# Engineering a nanobody against elongation factor 1-beta

The target was elongation factor 1-beta from the TACK group of archaea: MGAILVVYKVFPEDIVEDFEPLKAKIKAILPQASAIEGWGTEDVAFGLKALLVQIRFPEDKMGVVEEFEQALAKIQGVSQAEAFNIRRTSRD

The starting binder was a nanobody (VHH) of 116 residues: QLQLVESGGGLVQAGGSMRLSCAASGSGRILVSGWHRQAPGKQRELVAAIGKDSTKYDDSVKGRFTISRDNTKNTVYLQMNSLKVEDTAVYYCARLALDGGLSHYWGQGTQVTVSS

Modelled complex:
Amino acid sequence: MGAILVVYKVFPEDIVEDFEPLKAKIKAILPQASAIEGWGTEDVAFGLKALLVQIRFPEDKMGVVEEFEQALAKIQGVSQAEAFNIRRTSRD
Amino acid sequence: QLQLVESGGGLVQAGGSMRLSCAASGSGRILVSGWHRQAPGKQRELVAAIGKDSTKYDDSVKGRFTISRDNTKNTVYLQMNSLKVEDTAVYYCARLALDGGLSHYWGQGTQVTVSS
Repeated sequence: MGAILVVYKVFPEDIVEDFEPLKAKIKAILPQASAIEGWGTEDVAFGLKALLVQIRFPEDKMGVVEEFEQALAKIQGVSQAEAFNIRRTSRD
Repeated sequence: QLQLVESGGGLVQAGGSMRLSCAASGSGRILVSGWHRQAPGKQRELVAAIGKDSTKYDDSVKGRFTISRDNTKNTVYLQMNSLKVEDTAVYYCARLALDGGLSHYWGQGTQVTVSS
């Protein structure tokens, strides 16, 4: 069973020094059969950082990607989120 | 599209105070506003930033400088107290805004000169 790997760049609404609360909110909206594969940060400006997250989605449930993206955009404290690296992989 | 206008710079004696203002006009959702400074021969550095519910200060100015905002005038202020000769620089107002995407906007800069 293959997977869809997506990297999201999540822009907070404010300067965030501790991303653990936002990470917890993202974990809470993760669809079934999906997994977070990693986190990162990227400097944007003025001490504001974006949160990067890579998520593995099941290939045979395409609705889960859209469901997650809609929920991600509604998280309190997120100003914008975008997917910018989408690829498919085979399961080993 | 934002345009930024700085005012309030000039000459001040060490130990004195000065207030910089940065008025913005135009459209866009502002995420963070701030002040940078650039002294002769140095790189531009962040001085202070203000977001929705947060502020951030460079260690060299903590306790002496205060950033604030008046949303009704779309204006950001930098109150500078206990000024030192080392604070001499061109001060730039800057904002990070969402206007279809993330954009940086900068003012022209205002000179602050602190004399001993």

The site on the target comprised strand residues F11, P12, V44, A45, L48, S79, Q80 and E82, together with loop residues E13, D14, I15, E17, F46 and G47. It thus mixed hydrophobic surface with polar and acidic groups.

All structures and binding effects described here were computed, and none was measured in an experiment. Numbering runs sequentially along each chain rather than following an antibody scheme. Each round made replacements in the best binder so far, called the incumbent, and was judged against it.

## Round 1: G51->K and H104->K

G51->K in CDR2 and H104->K in CDR3 added lysines to the starting design, which had no reliable pose from which to read contacts. The pair was predicted to be deleterious. The variant could not be placed reliably either, leaving no structural explanation.

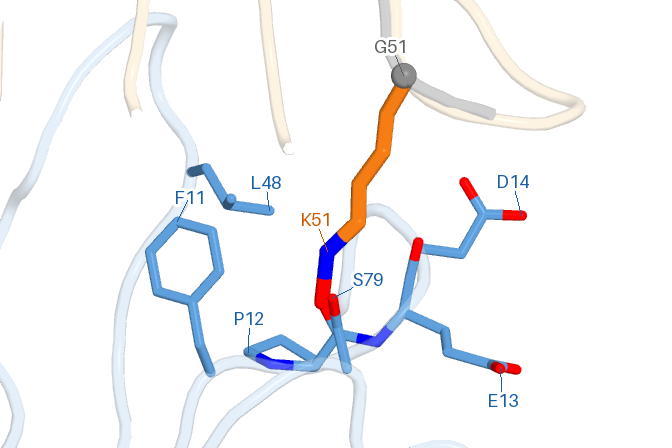
G51->K near target F11, P12, E13, D14, L48 and S79 (blue), with the old binder laid onto the new pose, the old residue gray and the new one orange. Throughout, dashed lines are the polar contacts of just the one model drawn; the text follows the consensus of the predictions, so the two can differ.

## Round 2: R29->K and R95->V

R29->K kept a positive charge in CDR1, while R95->V removed one from CDR3; neither arginine had assignable contacts. The combination was predicted to be neutral. The pose remained uncertain, and the starting design stayed the incumbent.

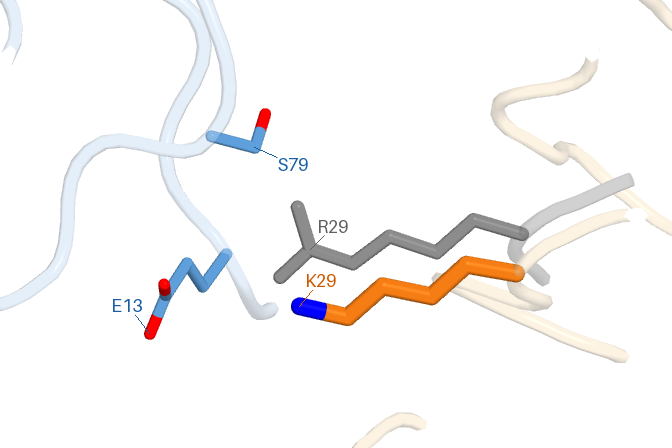
R29->K with target E13 and S79.

## Round 3: G28->E and H104->P

G28->E in CDR1 and H104->P in CDR3 replaced residues whose contacts were likewise unknown. The variant outperformed the incumbent in silico, and both replacements were carried forward. A credible pose emerged, with binder P104 against target F46 and binder E28 lacking any steady partner. Proline restricts a loop and offers a nonpolar ring to an aromatic neighbour, which may have helped, but neither replacement was tested alone.

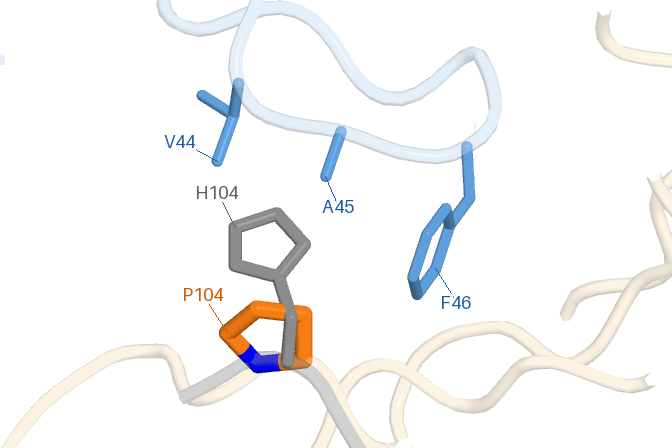
H104->P with target V44, A45 and F46.

## Round 4: L31->R and I50->L

L31->R replaced a CDR1 leucine resting on target S79, and I50->L altered a CDR2 residue that grazed target I15. The pair was predicted to be severely damaging, and the pose became unreliable. A charged arginine may have been hard to accommodate near the target's hydrophobic residues, although the altered branching at binder position 50 could also have contributed.

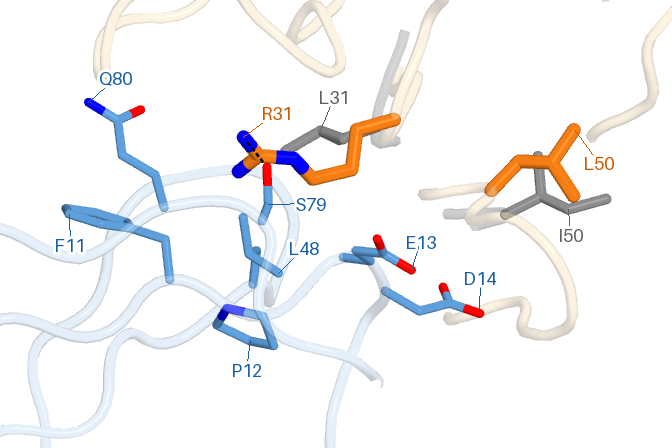
L31->R and I50->L with target F11, P12, E13, D14, L48, S79 and Q80.

## Round 5: D53->E

D53->E lengthened a CDR2 residue that made a backbone hydrogen bond to target D14 while holding a like charge near it. The replacement was predicted to be neutral and was not kept. Binder E53 preserved the bond and avoided the close approach of charges, suggesting that the repulsion had cost little.

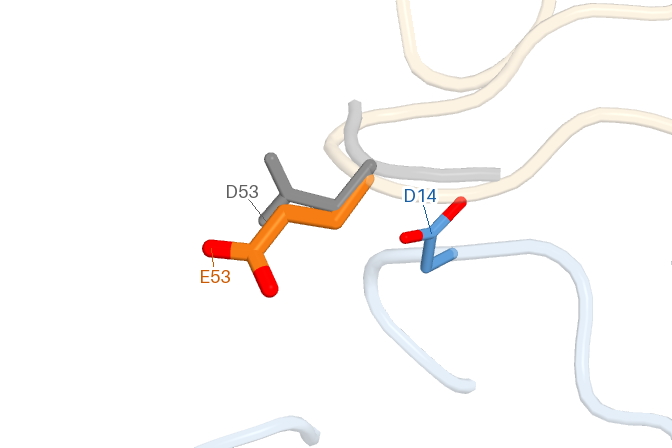
D53->E with target D14.

## Round 6: S54->L

S54->L replaced a CDR2 serine that hydrogen-bonded to target D14. The modelled interaction got much weaker, and no dependable pose remained. Leucine's side chain cannot hydrogen-bond, so it probably deprived the target carboxylate of a partner while placing hydrocarbon beside it.

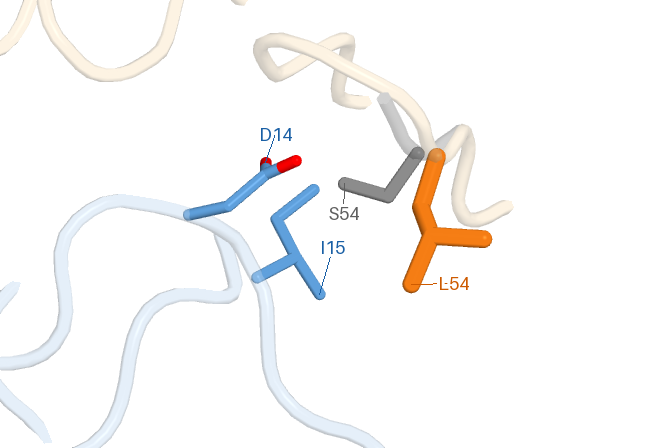
S54->L with target D14 and I15.

## Round 7: L31->W and P104->S

L31->W enlarged the CDR1 residue lying on target S79, and P104->S replaced the CDR3 proline lying on target F46. The variant was predicted to bind far better and became the incumbent.

Binder W31 packed against target F11, P12, V44 and L48 and hydrogen-bonded to the backbone of target P12. An indole suits such a surface because it combines a broad nonpolar face with an NH donor. In CDR2, K52 gained packing on target E13, S54 a backbone hydrogen bond to target D14, and K56 a hydrogen bond to the backbone of target G47. Binder S104 had no lasting contact, and binder L96 left target L48. The contacts pointed to tryptophan as the likelier cause, though removing proline may also have let CDR3 settle differently.

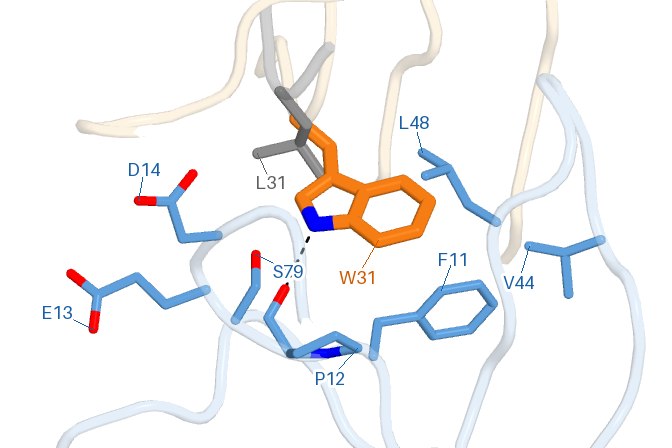
L31->W with target F11, P12, E13, D14, V44, L48 and S79.

## Round 8: L96->H

L96->H replaced a CDR3 leucine packed against target A45 and F46. It was predicted to be strongly deleterious. Histidine reached the same residues, but binder W31 lost contact with target L48, and binder V32 with target I15. The flat, polar imidazole probably fitted this hydrophobic patch poorly and disturbed its neighbours.

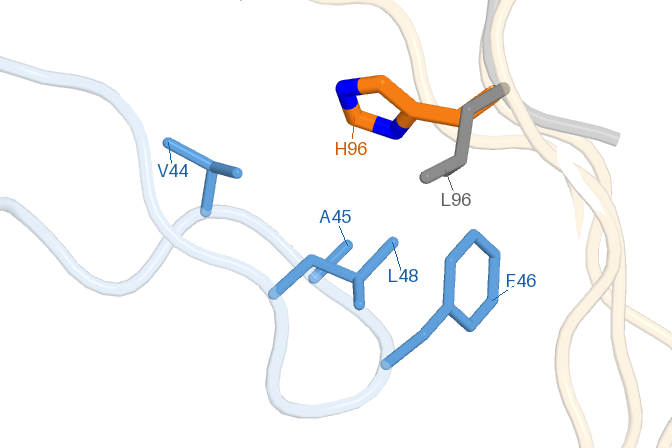
L96->H with target V44, A45, F46 and L48.

## Round 9: R95->A and L96->E

In CDR3, R95->A shortened a residue that skimmed target F46, and L96->E put an acid where leucine met target A45 and F46. The variant underperformed in silico. Both positions kept those contacts and binder A49 gained one with target F46, but binder W31, V32 and W106 lost their packing on target L48, I15 and F46, respectively. As with histidine, polarity at position 96 seemed unsuitable, although R95->A was not isolated.

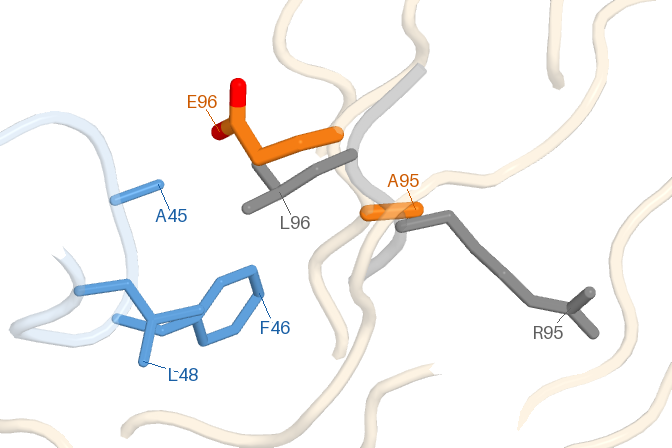
L96->E and R95->A with target A45, F46 and L48.

## Round 10: W31->L and D53->E

W31->L removed the indole spanning target F11, P12, V44 and L48, while D53->E lengthened the acid beside target D14. The variant was predicted to bind far worse. Binder L31 lay on target S79 instead, and binder K52, K56 and L98 lost contacts with target E13, G47 and F11, respectively. Binder E53 kept its backbone bond and had been neutral in round 5, so the loss of tryptophan was the probable cause.

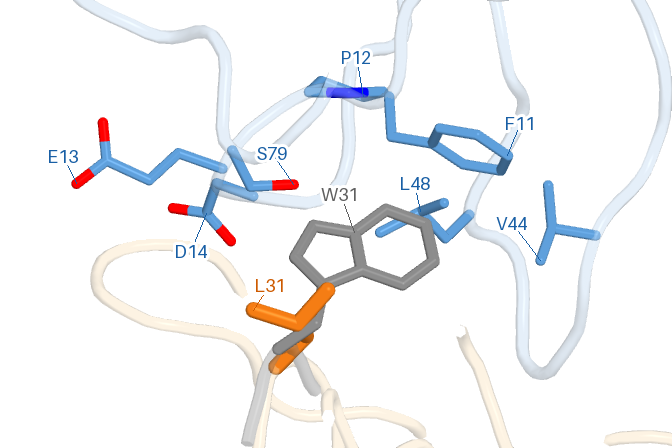
W31->L with target F11, P12, V44, L48 and S79.

## Round 11: V32->F and G101->K

V32->F enlarged a CDR1 residue touching target I15, F46 and L48, and G101->K added a CDR3 side chain at the fringe of target Q80 and E82. The pair was predicted to be tolerated, without gain, and the incumbent stood. Binder F32 additionally reached target D14, while binder K101 only brushed target Q80. Binder S54 gained packing on target I15, but binder K52 and W106 lost theirs on target D14 and F46, so gains and losses may have cancelled.

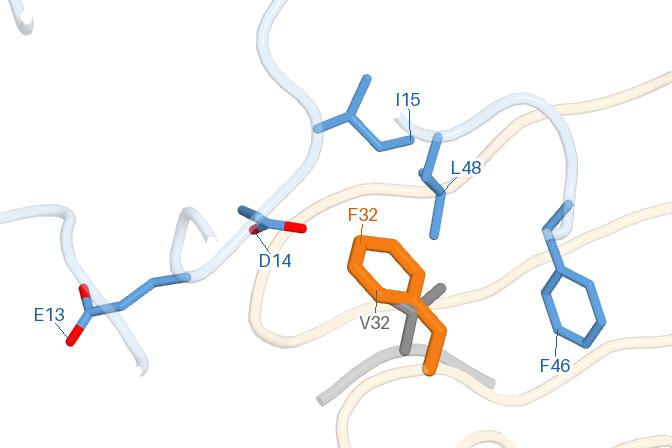
V32->F with target E13, D14, I15, F46 and L48.

## Round 12: W31->L and D53->G

W31->L took the indole off the patch around target P12, and D53->G removed the acid near target D14. The modelled interaction became much weaker. Leucine again sat on target S79, with the same losses elsewhere as in round 10, while glycine preserved the backbone bond to target D14. Neither removing the like charge nor a new salt bridge from binder R29 to target E13 appeared to compensate for the missing ring.

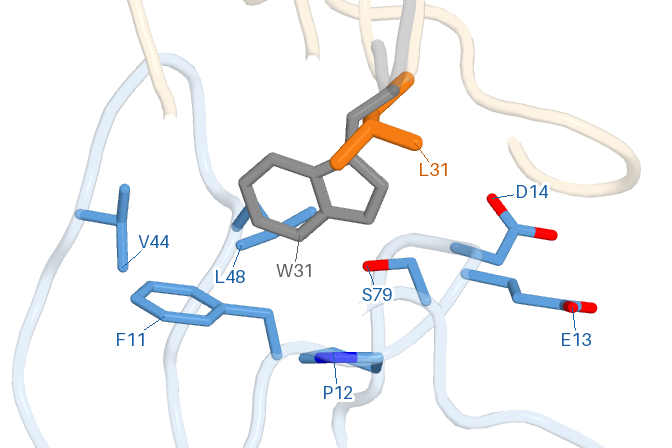
W31->L near target F11, P12, E13, D14, V44, L48 and S79.

## Round 13: W31->L and K56->L

W31->L, at the position covering target F11, P12, V44 and L48, was paired with K56->L, which removed the CDR2 amine bonded to the backbone of target G47. The variant underperformed the incumbent in silico. Binder L31 shifted to target S79, and binder L56 only grazed target I15, E17 and G47. New contacts from binder R29, L96 and S104 to target E13, L48 and F46, respectively, may explain why the decline was smaller than in rounds 10 and 12.

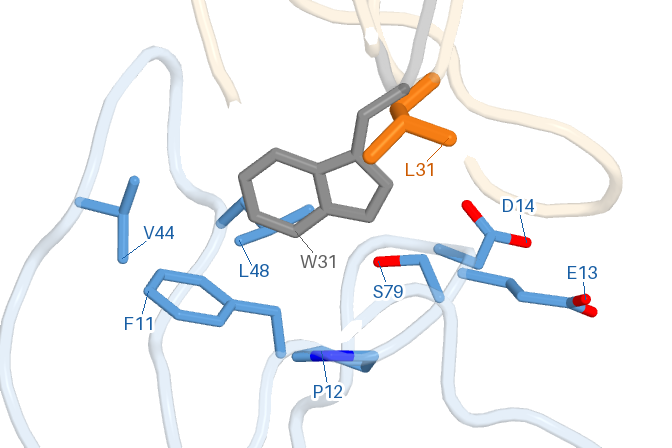
W31->L beside target F11, P12, E13, V44, L48 and S79.

## Round 14: E28->A

E28->A trimmed a CDR1 glutamate that had no stable contact with the target. It was predicted to be advantageous, and the variant became the incumbent. Alanine made no stable contact either, so the contacts did not explain the gain. Less negative charge near an acidic target, or a change in loop preference, might have contributed.

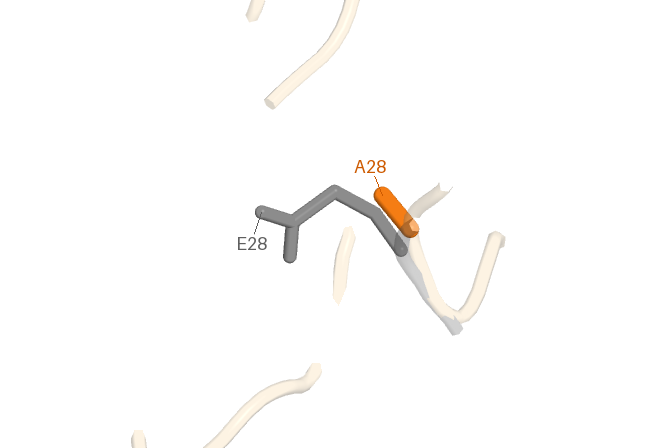
E28->A, with no target residue close enough to be drawn.

## Round 15: A49->V and L98->Y

A49->V enlarged a CDR2 residue lightly touching target I15 and F46, and L98->Y replaced a CDR3 leucine packed against target F11 and Q80. The pair was predicted to be highly damaging. Valine packed on target I15, while tyrosine lay on target S79 and Q80, away from target F11. Binder V32 and L102 lost target I15 and V44, respectively, and binder K56 traded its bond to target G47 for a salt bridge with target E17. Added bulk at either position may have displaced the hydrophobic packing.

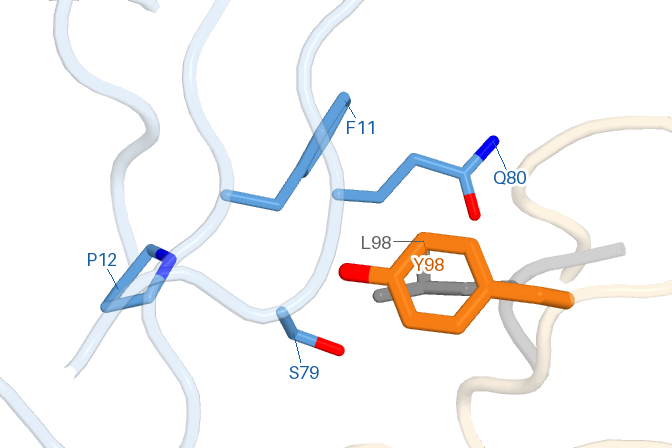
L98->Y with target F11, P12, S79 and Q80.

## Round 16: W31->L and K56->I

W31->L and K56->I replaced the residues hydrogen-bonded to the backbones of target P12 and G47. The variant was predicted to bind far worse. Binder L31 scarcely reached target P12, E13 and S79, and binder I56 rested on target I15. Binder R29 lost its hydrogen bonds to target S79, and binder K52 its packing on target E13. The result fitted a need for the indole, though both replacements may have contributed.

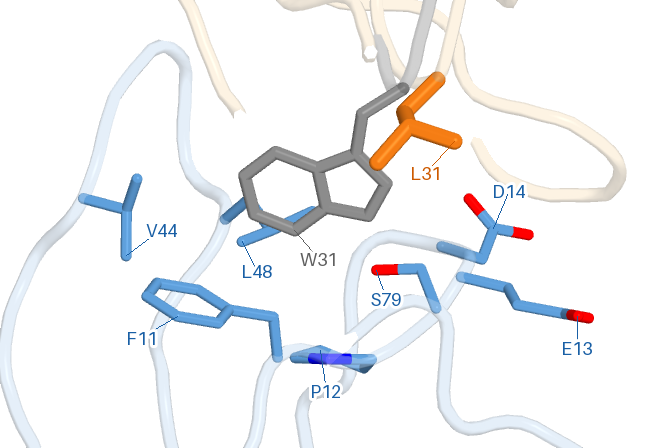
W31->L among target F11, P12, E13, V44, L48 and S79.

## Round 17: S54->R

S54->R replaced the serine that engaged target D14 through both backbone and side chain. It was predicted to be neutral and was not retained. Arginine kept the backbone bond and lay along target D14 and I15. Unlike leucine in round 6, it offered a polar, positive group near the carboxylate, which with the added packing may have offset the lost hydroxyl.

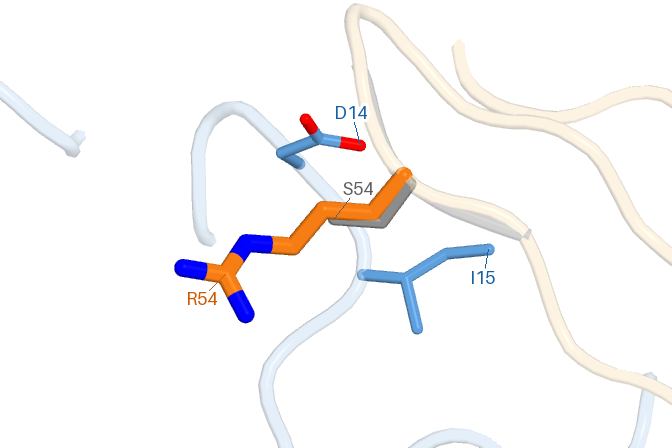
S54->R with target D14 and I15.

## Round 18: G51->H and D53->R

In CDR2, G51->H added a ring where glycine just reached target D14 and I15, and D53->R reversed the charge of a residue backbone-bonded to target D14. The pair was predicted to be strongly deleterious, and the binder could no longer be placed with confidence. Crowding at position 51 was a plausible cause, consistent with round 1, but neither round isolated that position.

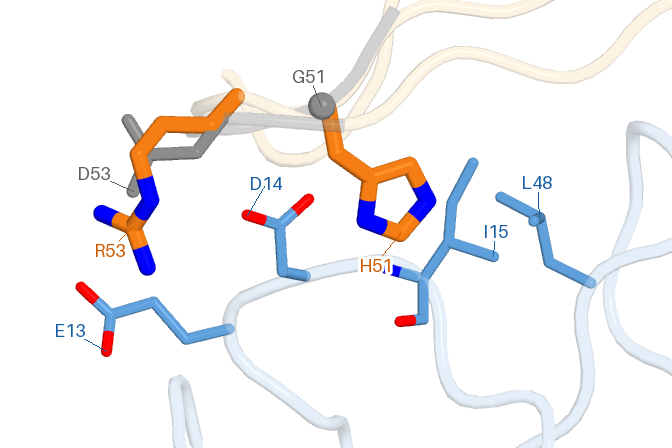
G51->H and D53->R with target E13, D14, I15 and L48.

## Round 19: K56->V

K56->V replaced the lysine hydrogen-bonded to the backbone of target G47. The modelled interaction got weaker, and the incumbent was kept. Valine packed against target I15 instead. Like leucine and isoleucine before it, it had no side-chain donor, and nonpolar contact apparently could not substitute for lysine's reach and amine.

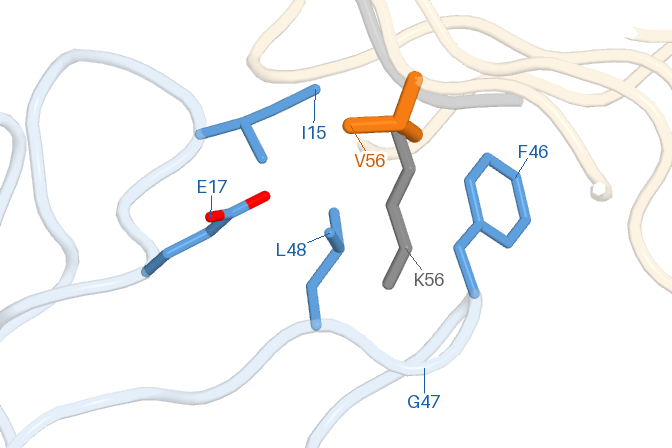
K56->V with target I15, E17, F46, G47 and L48.

## The final design

The best design was the incumbent established in round 14: QLQLVESGGGLVQAGGSMRLSCAASGSARIWVSGWHRQAPGKQRELVAAIGKDSTKYDDSVKGRFTISRDNTKNTVYLQMNSLKVEDTAVYYCARLALDGGLSSYWGQGTQVTVSS

It differed from the start by G28->A, L31->W and H104->S and was predicted to bind far better, although confidence in its modelled interface was only moderate.

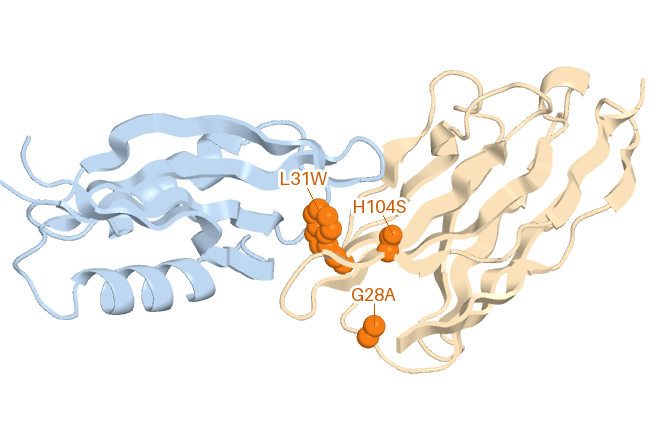
The whole final complex, with the target pale blue, the binder pale orange and the side chains that differ from the start as orange spheres.

## What the target wants from a binder

The predictions favored tryptophan at binder position 31, covering target F11, P12, V44 and L48 and bonding to the target backbone. Every return to leucine underperformed. Nonpolar packing continued with binder L96 on target A45 and F46, binder L98 and L102 on target F11, and binder V32 on target I15, F46 and L48. Binder H36, L46, A94 and W106 also surrounded target F46, but were never varied.

Around this core, the predictions favored hydrogen-bonding partners: binder R29 for target S79 and Q80, binder K56 for target G47, and the backbone of binder residues 52 to 54 for target D14, with binder K52 also forming a salt bridge to target E13. Binder position 54 accepted serine or arginine, position 53 accepted either acid, and position 28 did better with alanine than with glutamate.

The predictions disfavored polar side chains at binder position 96, leucine at 54 and aliphatic residues at 56. Arginine at 31 and extra bulk at 49, 51 or 98 also looked risky, although that evidence came only from paired replacements.